Q: The target is a HEAT repeat domain-containing protein from the Terrabacteria group, possibly a single domain of it: MIKETPRNIEELKKKANNKNSWRERLSAVNVLKEYDCKQSKDILARLAINDPVFKVKETAFRAAQALGVTSHGNPIYLGKGKKGNLVKGINKKLEKVRNSLPDDYSFEDFKSEFQKKYPSAYDVYEGTKKDFDGWLKKSEANLPHRK

The starting design is a 67-residue minibinder: DEEADAEDAAEEAQMTLPELEDTLEELMEEIPANFRAGSPPSRRRARRLMRFYQRVAARLRRRRAAQ

A model of the two together, with the target as the first chain:
């Protein structure tokens, strides 16, 4: 366990705050967990409490525990993974995506446009769903018909 | 509070135009709901969300003006 602040702490903060890439947030967690310093502990605690992607949340929680992080003198806790709609209004967002495409779009067009318009929502579902493409195809099929 | 506002500002800076639009609509629902709940934590959250609303609205206006 390293008692110093990482030399690249500002880079790690940017990665840990990247709302469009759970993989970058997780990468930052895996580095920060080696540093027993105030900034690492603060970032890990925030992600453990707030990250919408359970893999990031769980990894940050375990790292924060290992560094002895508490919240107002109490242990932090790991909540359950969400089971319902992970992002508010996801079906309306997907409908807007579908409606912005030509009538003859492919699934790959739909997936790409979803990521382009709503990268944060894309990141949450891609990082959470075991079969993201399957979930997205099913969601697309269930959208109301175009007017 | 200052830390929460800095986090909100950083998040808003990463948003696409559709994300900004949807966030504004969501905040228009969430802010009154937190004031109606009335507890000190809910009122504090509502005030934070109002500041966030102002940042999102300002950025949305700037991006629309640049089109």
């Amino acid at each position: 366990m390293i008692k110093e602040t990482p030399r690249n702490i500002e880079e790690l903060k940017k990665k840990a705050n990247n709302k469009n890439s759970w993989r970058e947030r997780l990468s930052a967690v895996n580095v920060l967990k080696e540093y027993d310093c105030k900034q690492s502990k603060d970032i890990l605690a925030r992600l453990a409490i707030n990250d919408p992607v359970f893999k990031v949340k769980e990894t940050a929680f375990r790292a924060a525990q290992a560094l002895g992080v508490t919240s107002h003198g109490n242990p932090i806790y790991l909540g359950k993974g969400k089971k319902g709609n992970l992002v508010k209004g996801i079906n309306k967002k997907l409908e807007k995506v579908r409606n912005s495409l030509p009538d003859d779009y492919s699934f790959e067009d739909f997936k790409s446009e979803f990521q382009k318009k709503y990268p944060s929502a894309y990141d949450v579902y891609e990082g959470t769903k075991k079969d993201f493409d399957g979930w997205l195809k099913k969601s697309e099929a269930n959208l109301p018909h175009r007017k | 509070d200052e830390e929460a506002d800095a986090e909100d500002a950083a998040e808003e800076a990463q948003m696409t135009l559709p994300e900004l639009e949807d966030t504004l609509e969501e905040l228009m629902e969430e802010i009154p709901a937190n004031f109606r709940a009335g507890s000190p934590p809910s009122r504090r959250r509502a005030r934070r969300l109002m500041r966030f609303y102002q940042r999102v609205a300002a950025r949305l206006r700037r991006r629309r003006a640049a089109q």

Where do the two meet?

A: All structures and outcomes here are computed predictions, with no experimental check. The binder's second helix lies against a lysine-rich surface, including the target's Lys88, Lys93 and Lys96, and the neighbouring stretch from Lys117 to Ser120. Its first helix reaches the target's Asn17, Lys19 and Arg46.

Q: What does E7F do in that first helix?

A: It ranks far worse than the start. The binder's Glu7 forms a salt bridge with the target's Arg46, whereas the Phe7 mutant cannot be placed reliably on the target. Losing the charge, adding a bulky ring, or both may be responsible.

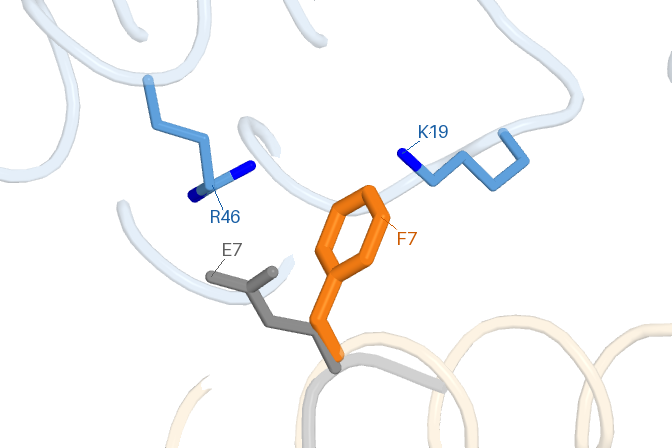
E7F laid onto the earlier pose, with the old side chain gray, the new one orange, and the target's Lys19 and Arg46 blue. Each close-up shows one of several predicted models, with close polar atoms joined by dashes; some don't hold up in repeat predictions, and the text doesn't count them.

Q: And E29W, in the second helix?

A: The modelled interaction gets much weaker. The binder's Glu29 only grazes the target's Lys88, yet with tryptophan there the binding arrangement becomes uncertain. With so little contact to lose, the large aromatic group is the likelier problem.

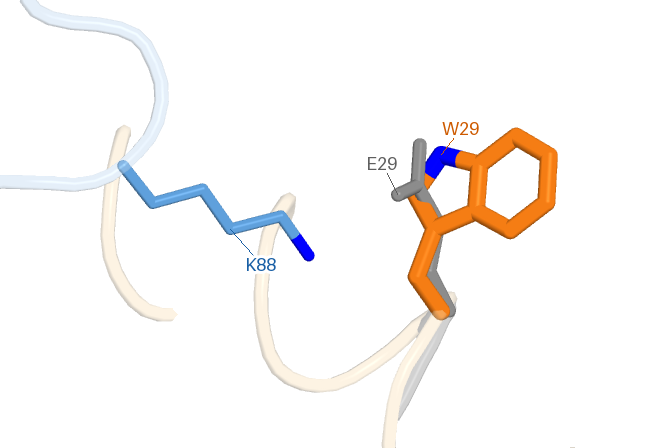
E29W overlaid on the earlier pose, beside the target's Lys88.

Q: E19D keeps the charge on the same helix. How does it fare?

A: It comes out far behind in the prediction. The binder's Glu19 rests against the target's Tyr118 and Pro119 and hydrogen-bonds to the backbone of Ser120. Asp19 keeps only the Tyr118 contact. Aspartate is one methylene shorter, so it probably lacks the reach for that hydrogen bond.

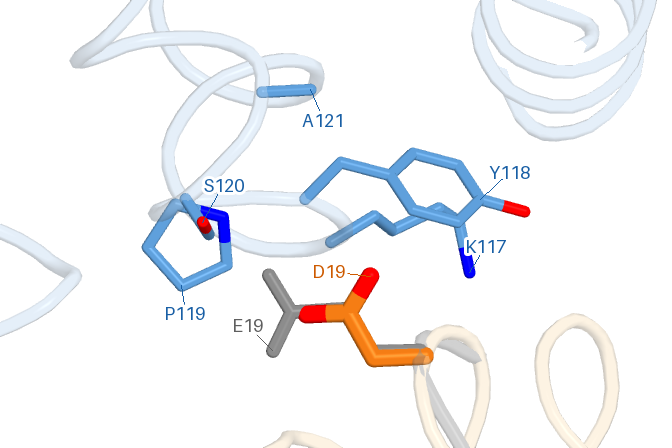
E19D with the target's residues Lys117 through Ala121.

Q: What about L17E, at the beginning of the second helix?

A: This mutant ranks better than the start and becomes the working design, the one on which further substitutions are made. Neither Leu17 nor Glu17 stays in contact with the target, so direct interactions don't explain the gain. Extra negative charge may suit the lysine-rich site from a distance.

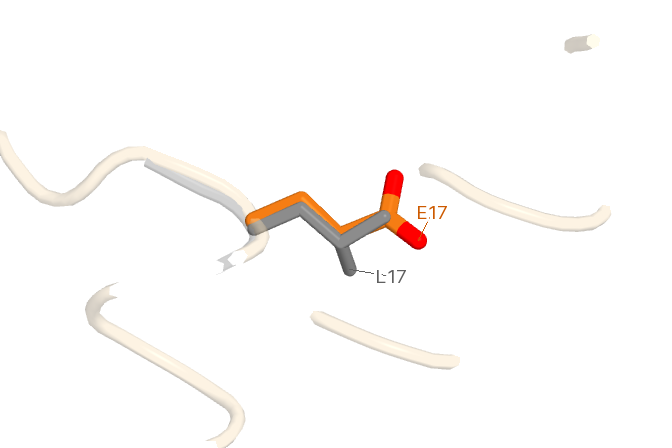
L17E, with no target residue near enough to draw.

Q: With L17E in place, what happens with A13E in the first helix?

A: It is predicted to be deleterious and is dropped. Binder position 13 has no persistent target contact as alanine or glutamate, which leaves the cause open. Adding negative charge evidently doesn't help everywhere.

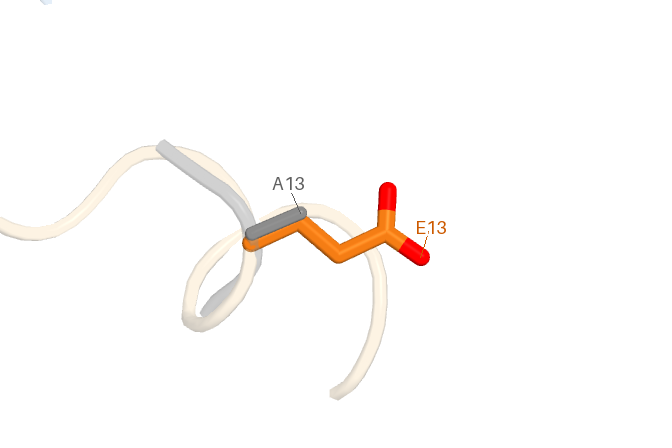
A13E, with no target residue within drawing range.

Q: How does D22L, in the second helix, compare?

A: It is far inferior by the score. The binder's Asp22 forms salt bridges with the target's Lys93 and Lys96, and both touches and hydrogen-bonds to Tyr118. With Leu22, the prediction finds no dependable placement. A hydrocarbon side chain can make none of those polar interactions, which plausibly explains the loss.

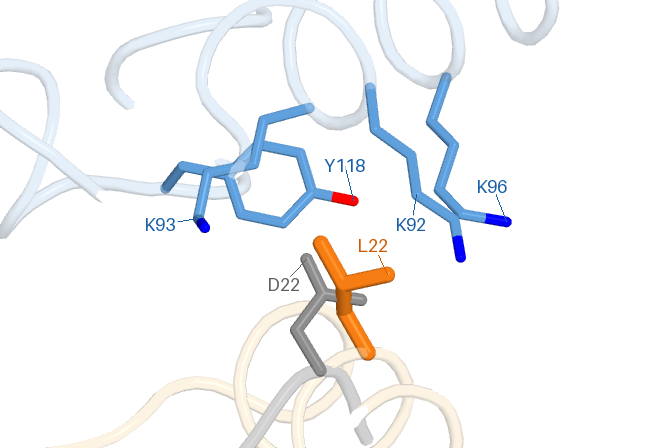
D22L among the target's Lys92, Lys93, Lys96 and Tyr118.

Q: What does R47Y do in the third helix?

A: It is predicted to be neutral, so the working design keeps Arg47. Neither the arginine nor the tyrosine consistently touches the target.

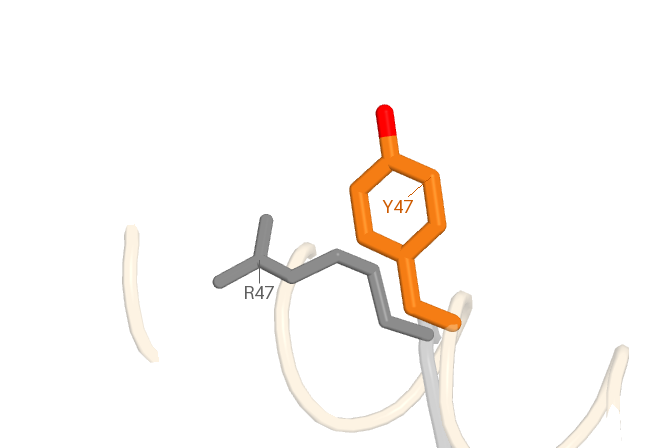
R47Y, with no target residue close enough to show.

Q: And E7F on the design carrying L17E?

A: Again it ranks far worse. Here the binder's Glu7 only brushes the target's Arg46, yet Phe7 still leaves the complex without a trustworthy arrangement. A lost salt bridge is therefore unlikely to be the whole explanation, and the large nonpolar ring may itself be poorly tolerated.

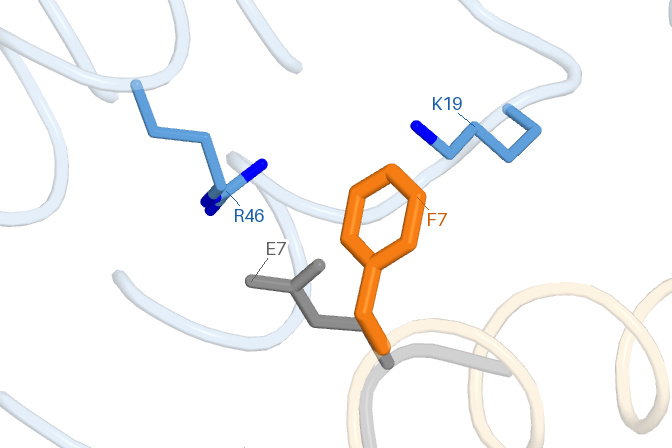
E7F superimposed on the earlier pose, near the target's Lys19 and Arg46.

Q: How about E19D on this background?

A: The modelled interaction again gets much weaker. The binder's Glu19 lies against the target's Tyr118 and Pro119 and bonds to the Ser120 backbone, while Asp19 merely skims Lys93, Lys117, Tyr118 and Pro119. Elsewhere, the binder's Glu25 gains a salt bridge to the target's Lys92, and its Glu29 loses one to Lys88. The Ser120 hydrogen bond disappears on both backgrounds, supporting the idea that length matters.

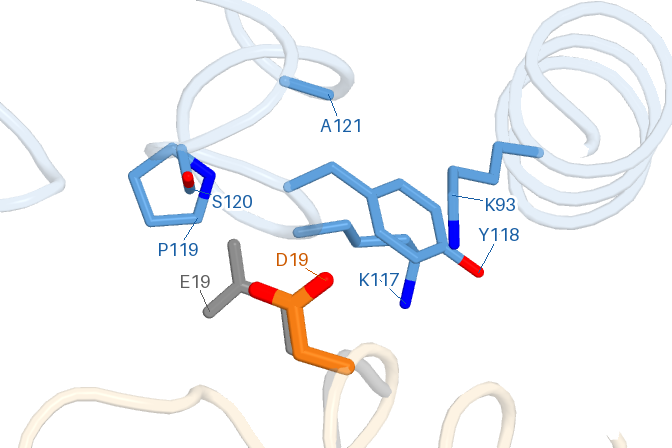
E19D with the target's Lys93 and Lys117 through Ala121.

Q: Next door in the binder, what comes of P18I?

A: It falls far behind in the prediction. The binder's Pro18 nestles against the target's Lys117 and Tyr118, but the Ile18 mutant has no convincing docked position. Proline's compact ring restrains the backbone and often suits the start of a helix, and a branched side chain may reproduce neither that shape nor that restraint.

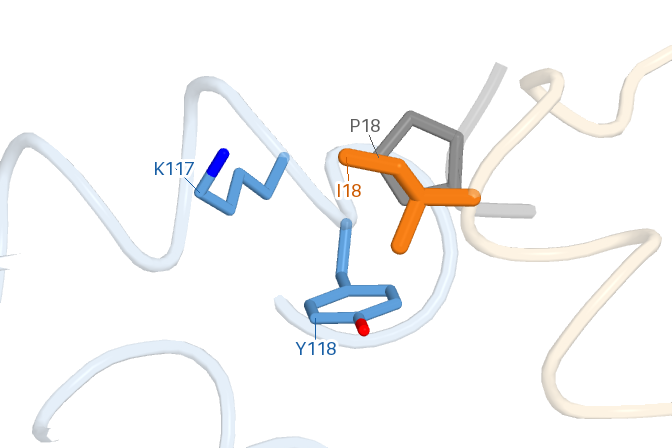
P18I beside the target's Lys117 and Tyr118.

Q: What is the effect of E29Q, farther along that helix?

A: The ranking is about the same, and the substitution isn't kept. In the working design, Glu29 forms a salt bridge with the target's Lys88. Gln29 has no lasting contact, while the binder's Glu25 picks up a salt bridge to the target's Lys92, perhaps compensating. Charge at position 29 thus seems dispensable, which fits bulk being tryptophan's problem.

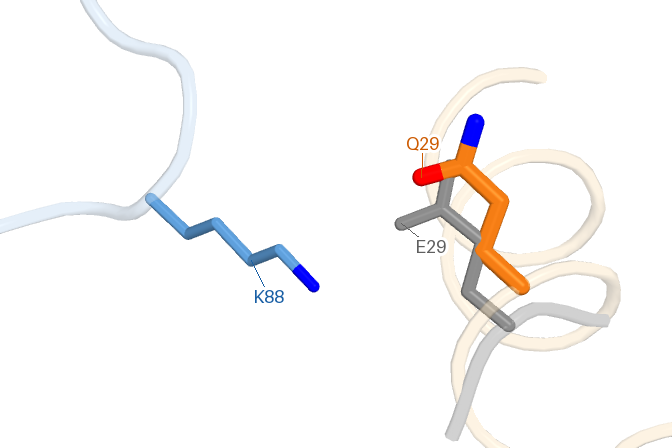
E29Q next to the target's Lys88.

Q: And F52R, in the third helix?

A: It is predicted to be beneficial, making L17E+F52R the working design. Neither Phe52 nor Arg52 has a regular target partner. Elsewhere, the salt bridge to the target's Lys88 passes from the binder's Glu29 to its Glu30. That could reflect a small shift in how the helices sit, but the contacts don't establish why the ranking improves.

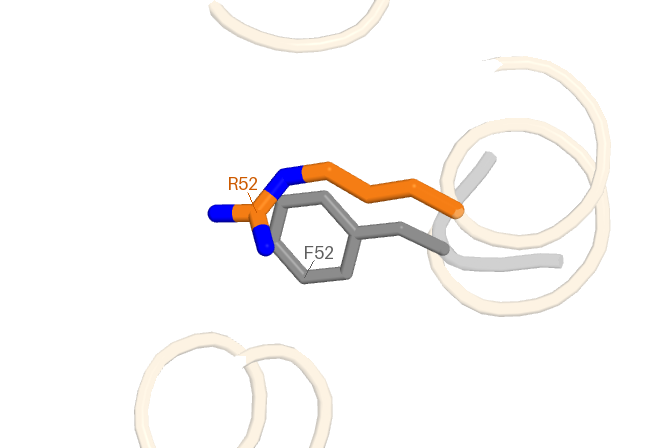
F52R, with no target residue near enough to appear.

Q: How does A13E fare on L17E+F52R?

A: It comes out about level, so the binder keeps Ala13. As before, neither side chain holds a target contact. The same substitution is deleterious without F52R, so its effect may depend on the background, for reasons the contacts don't reveal.

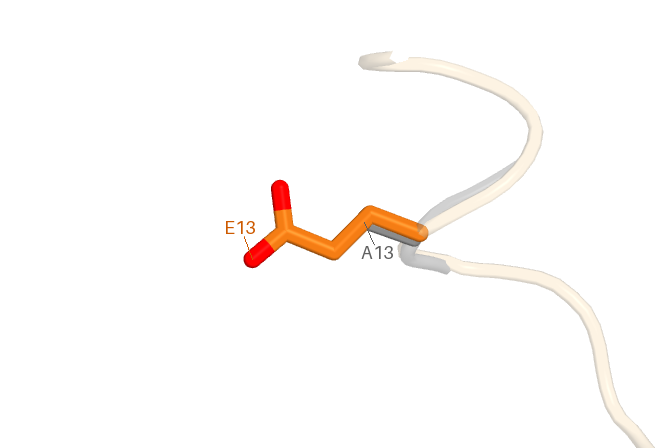
A13E, with no target residue close enough to include.

Q: What about its neighbour in the first helix, Q14R?

A: That mutant ranks far worse. The binder's Gln14 hydrogen-bonds to the backbone of the target's Asn17 and Lys19 and leans against Lys19. With Arg14, the binder's placement becomes unreliable. Glutamine's amide both donates and accepts hydrogen bonds, whereas arginine's longer side chain only donates and brings positive charge near a lysine. Any of these differences could contribute.

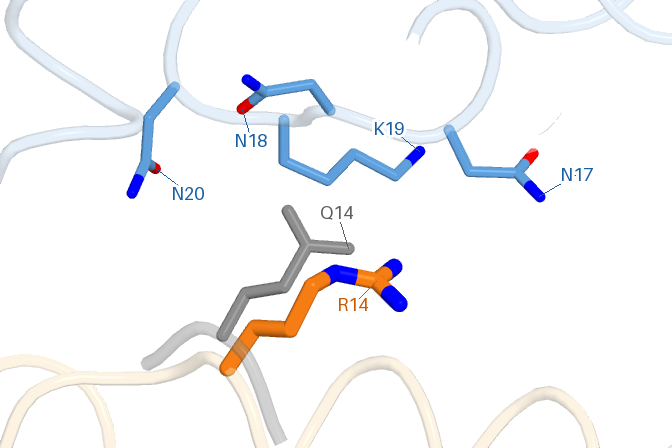
Q14R with the target's Asn17, Asn18, Lys19 and Asn20.

Q: What does R47Y do with F52R present?

A: The modelled interaction is again essentially unchanged, and the binder keeps Arg47. Neither side chain engages the target steadily, consistent with a position outside the interface.

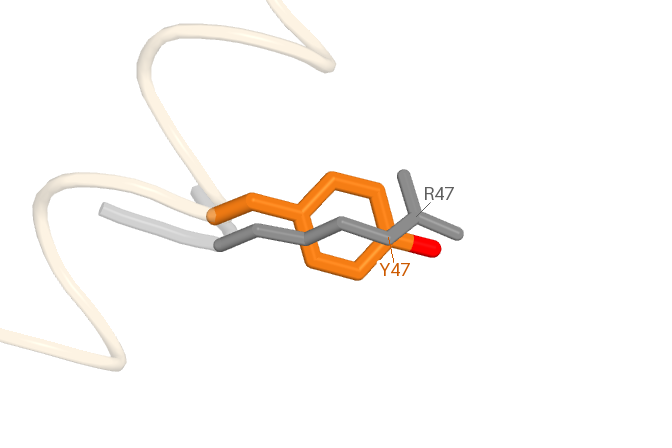
R47Y, without any target residue in drawing range.

Q: Back in the first helix, how does E7D compare?

A: It is about equal by the score and isn't carried forward. Like Glu7, the binder's Asp7 makes only a glancing contact with the target's Arg46, while the binder's Gln14 gains a contact with the target's Asn18. Position 7 appears to accept either acid, in contrast to phenylalanine.

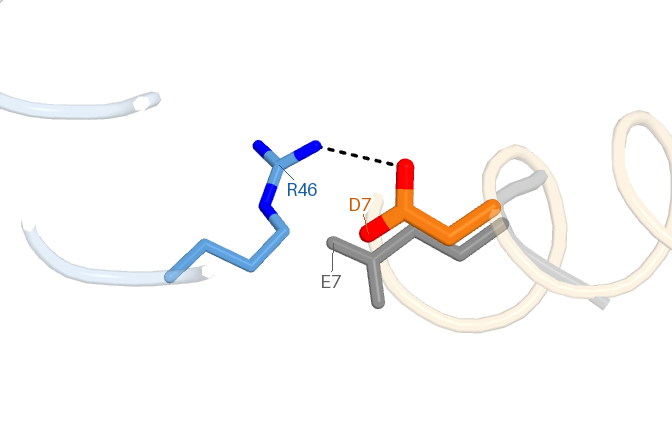
E7D near the target's Arg46.

Q: What happens with E26W, in the second helix?

A: It is predicted to be strongly deleterious. The binder's Glu26 lies against the target's Lys88 and forms a salt bridge with Lys93. Trp26 keeps the Lys88 contact but loses the bridge, suggesting that a larger nonpolar surface cannot replace the charge pairing here.

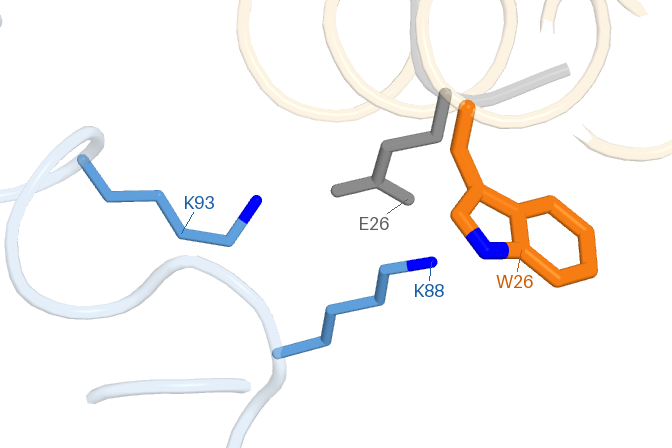
E26W with the target's Lys88 and Lys93.

Q: And P18L, near the start of that helix?

A: It ranks worse, so the binder keeps Pro18. Leu18 touches the target's Lys117 and Tyr118 just as proline does, so the contact partners don't explain the decline. Together with the larger loss from isoleucine on the earlier background, this suggests that proline's shape or rigidity matters.

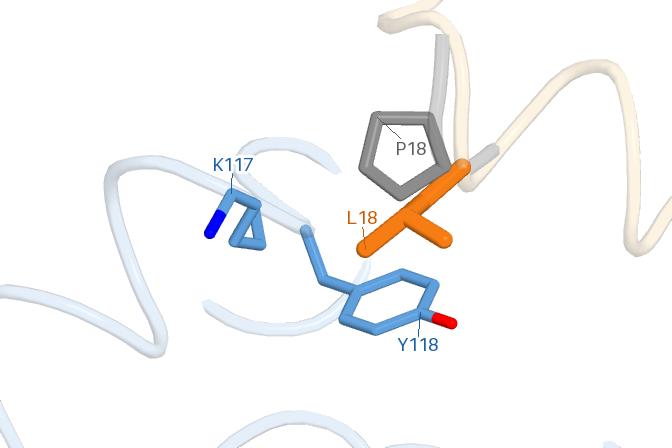
P18L against the target's Lys117 and Tyr118.

Q: Which design is best overall?

A: L17E+F52R, which ranks far better than the start and has a confidently predicted interface. Its sequence is: DEEADAEDAAEEAQMTEPELEDTLEELMEEIPANFRAGSPPSRRRARRLMRRYQRVAARLRRRRAAQ

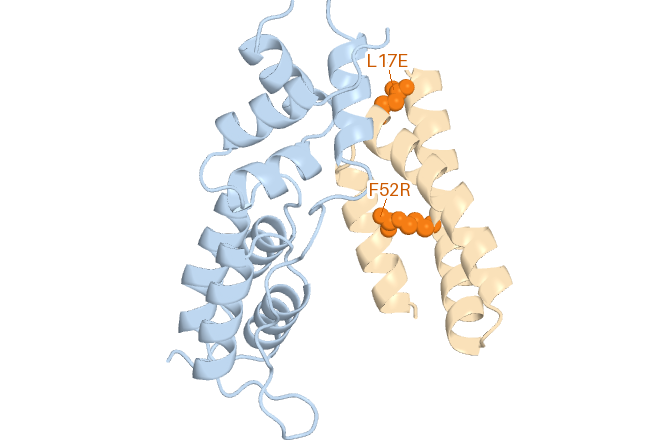
The whole final complex, with the target pale blue, the binder pale orange, and the binder's Glu17 and Arg52 side chains as orange spheres.

Q: What does this target want from a binder?

A: The predictions favor an acidic helix face opposite the target's lysines. In the best design, the binder's Asp22 pairs with Lys93 and Lys96 and hydrogen-bonds to Tyr118, while its Glu26 pairs with Lys93. Its Glu25 pairs with Lys92 and Lys96, and its Glu30 with Lys88, though no mutant tests those two positions directly.

They also favor a precise fit beside those charges: a compact proline at binder position 18 against the target's Lys117 and Tyr118, a glutamate at 19 long enough to reach the Ser120 backbone, and a glutamine at 14 for the backbone of Asn17 and Lys19. The binder's loop residue Thr16, also untested, hydrogen-bonds to the target's Lys117 backbone and touches Pro119.

The predictions disfavor nonpolar replacements for the binder's Asp22 and Glu26, shortening Glu19, arginine at 14, leucine or isoleucine at 18, and bulky aromatics at 7 and 29, even where the existing contact is slight. They favor keeping the central contacts intact and including Glu17 and Arg52, which improve the ranking without any steady target contact of their own.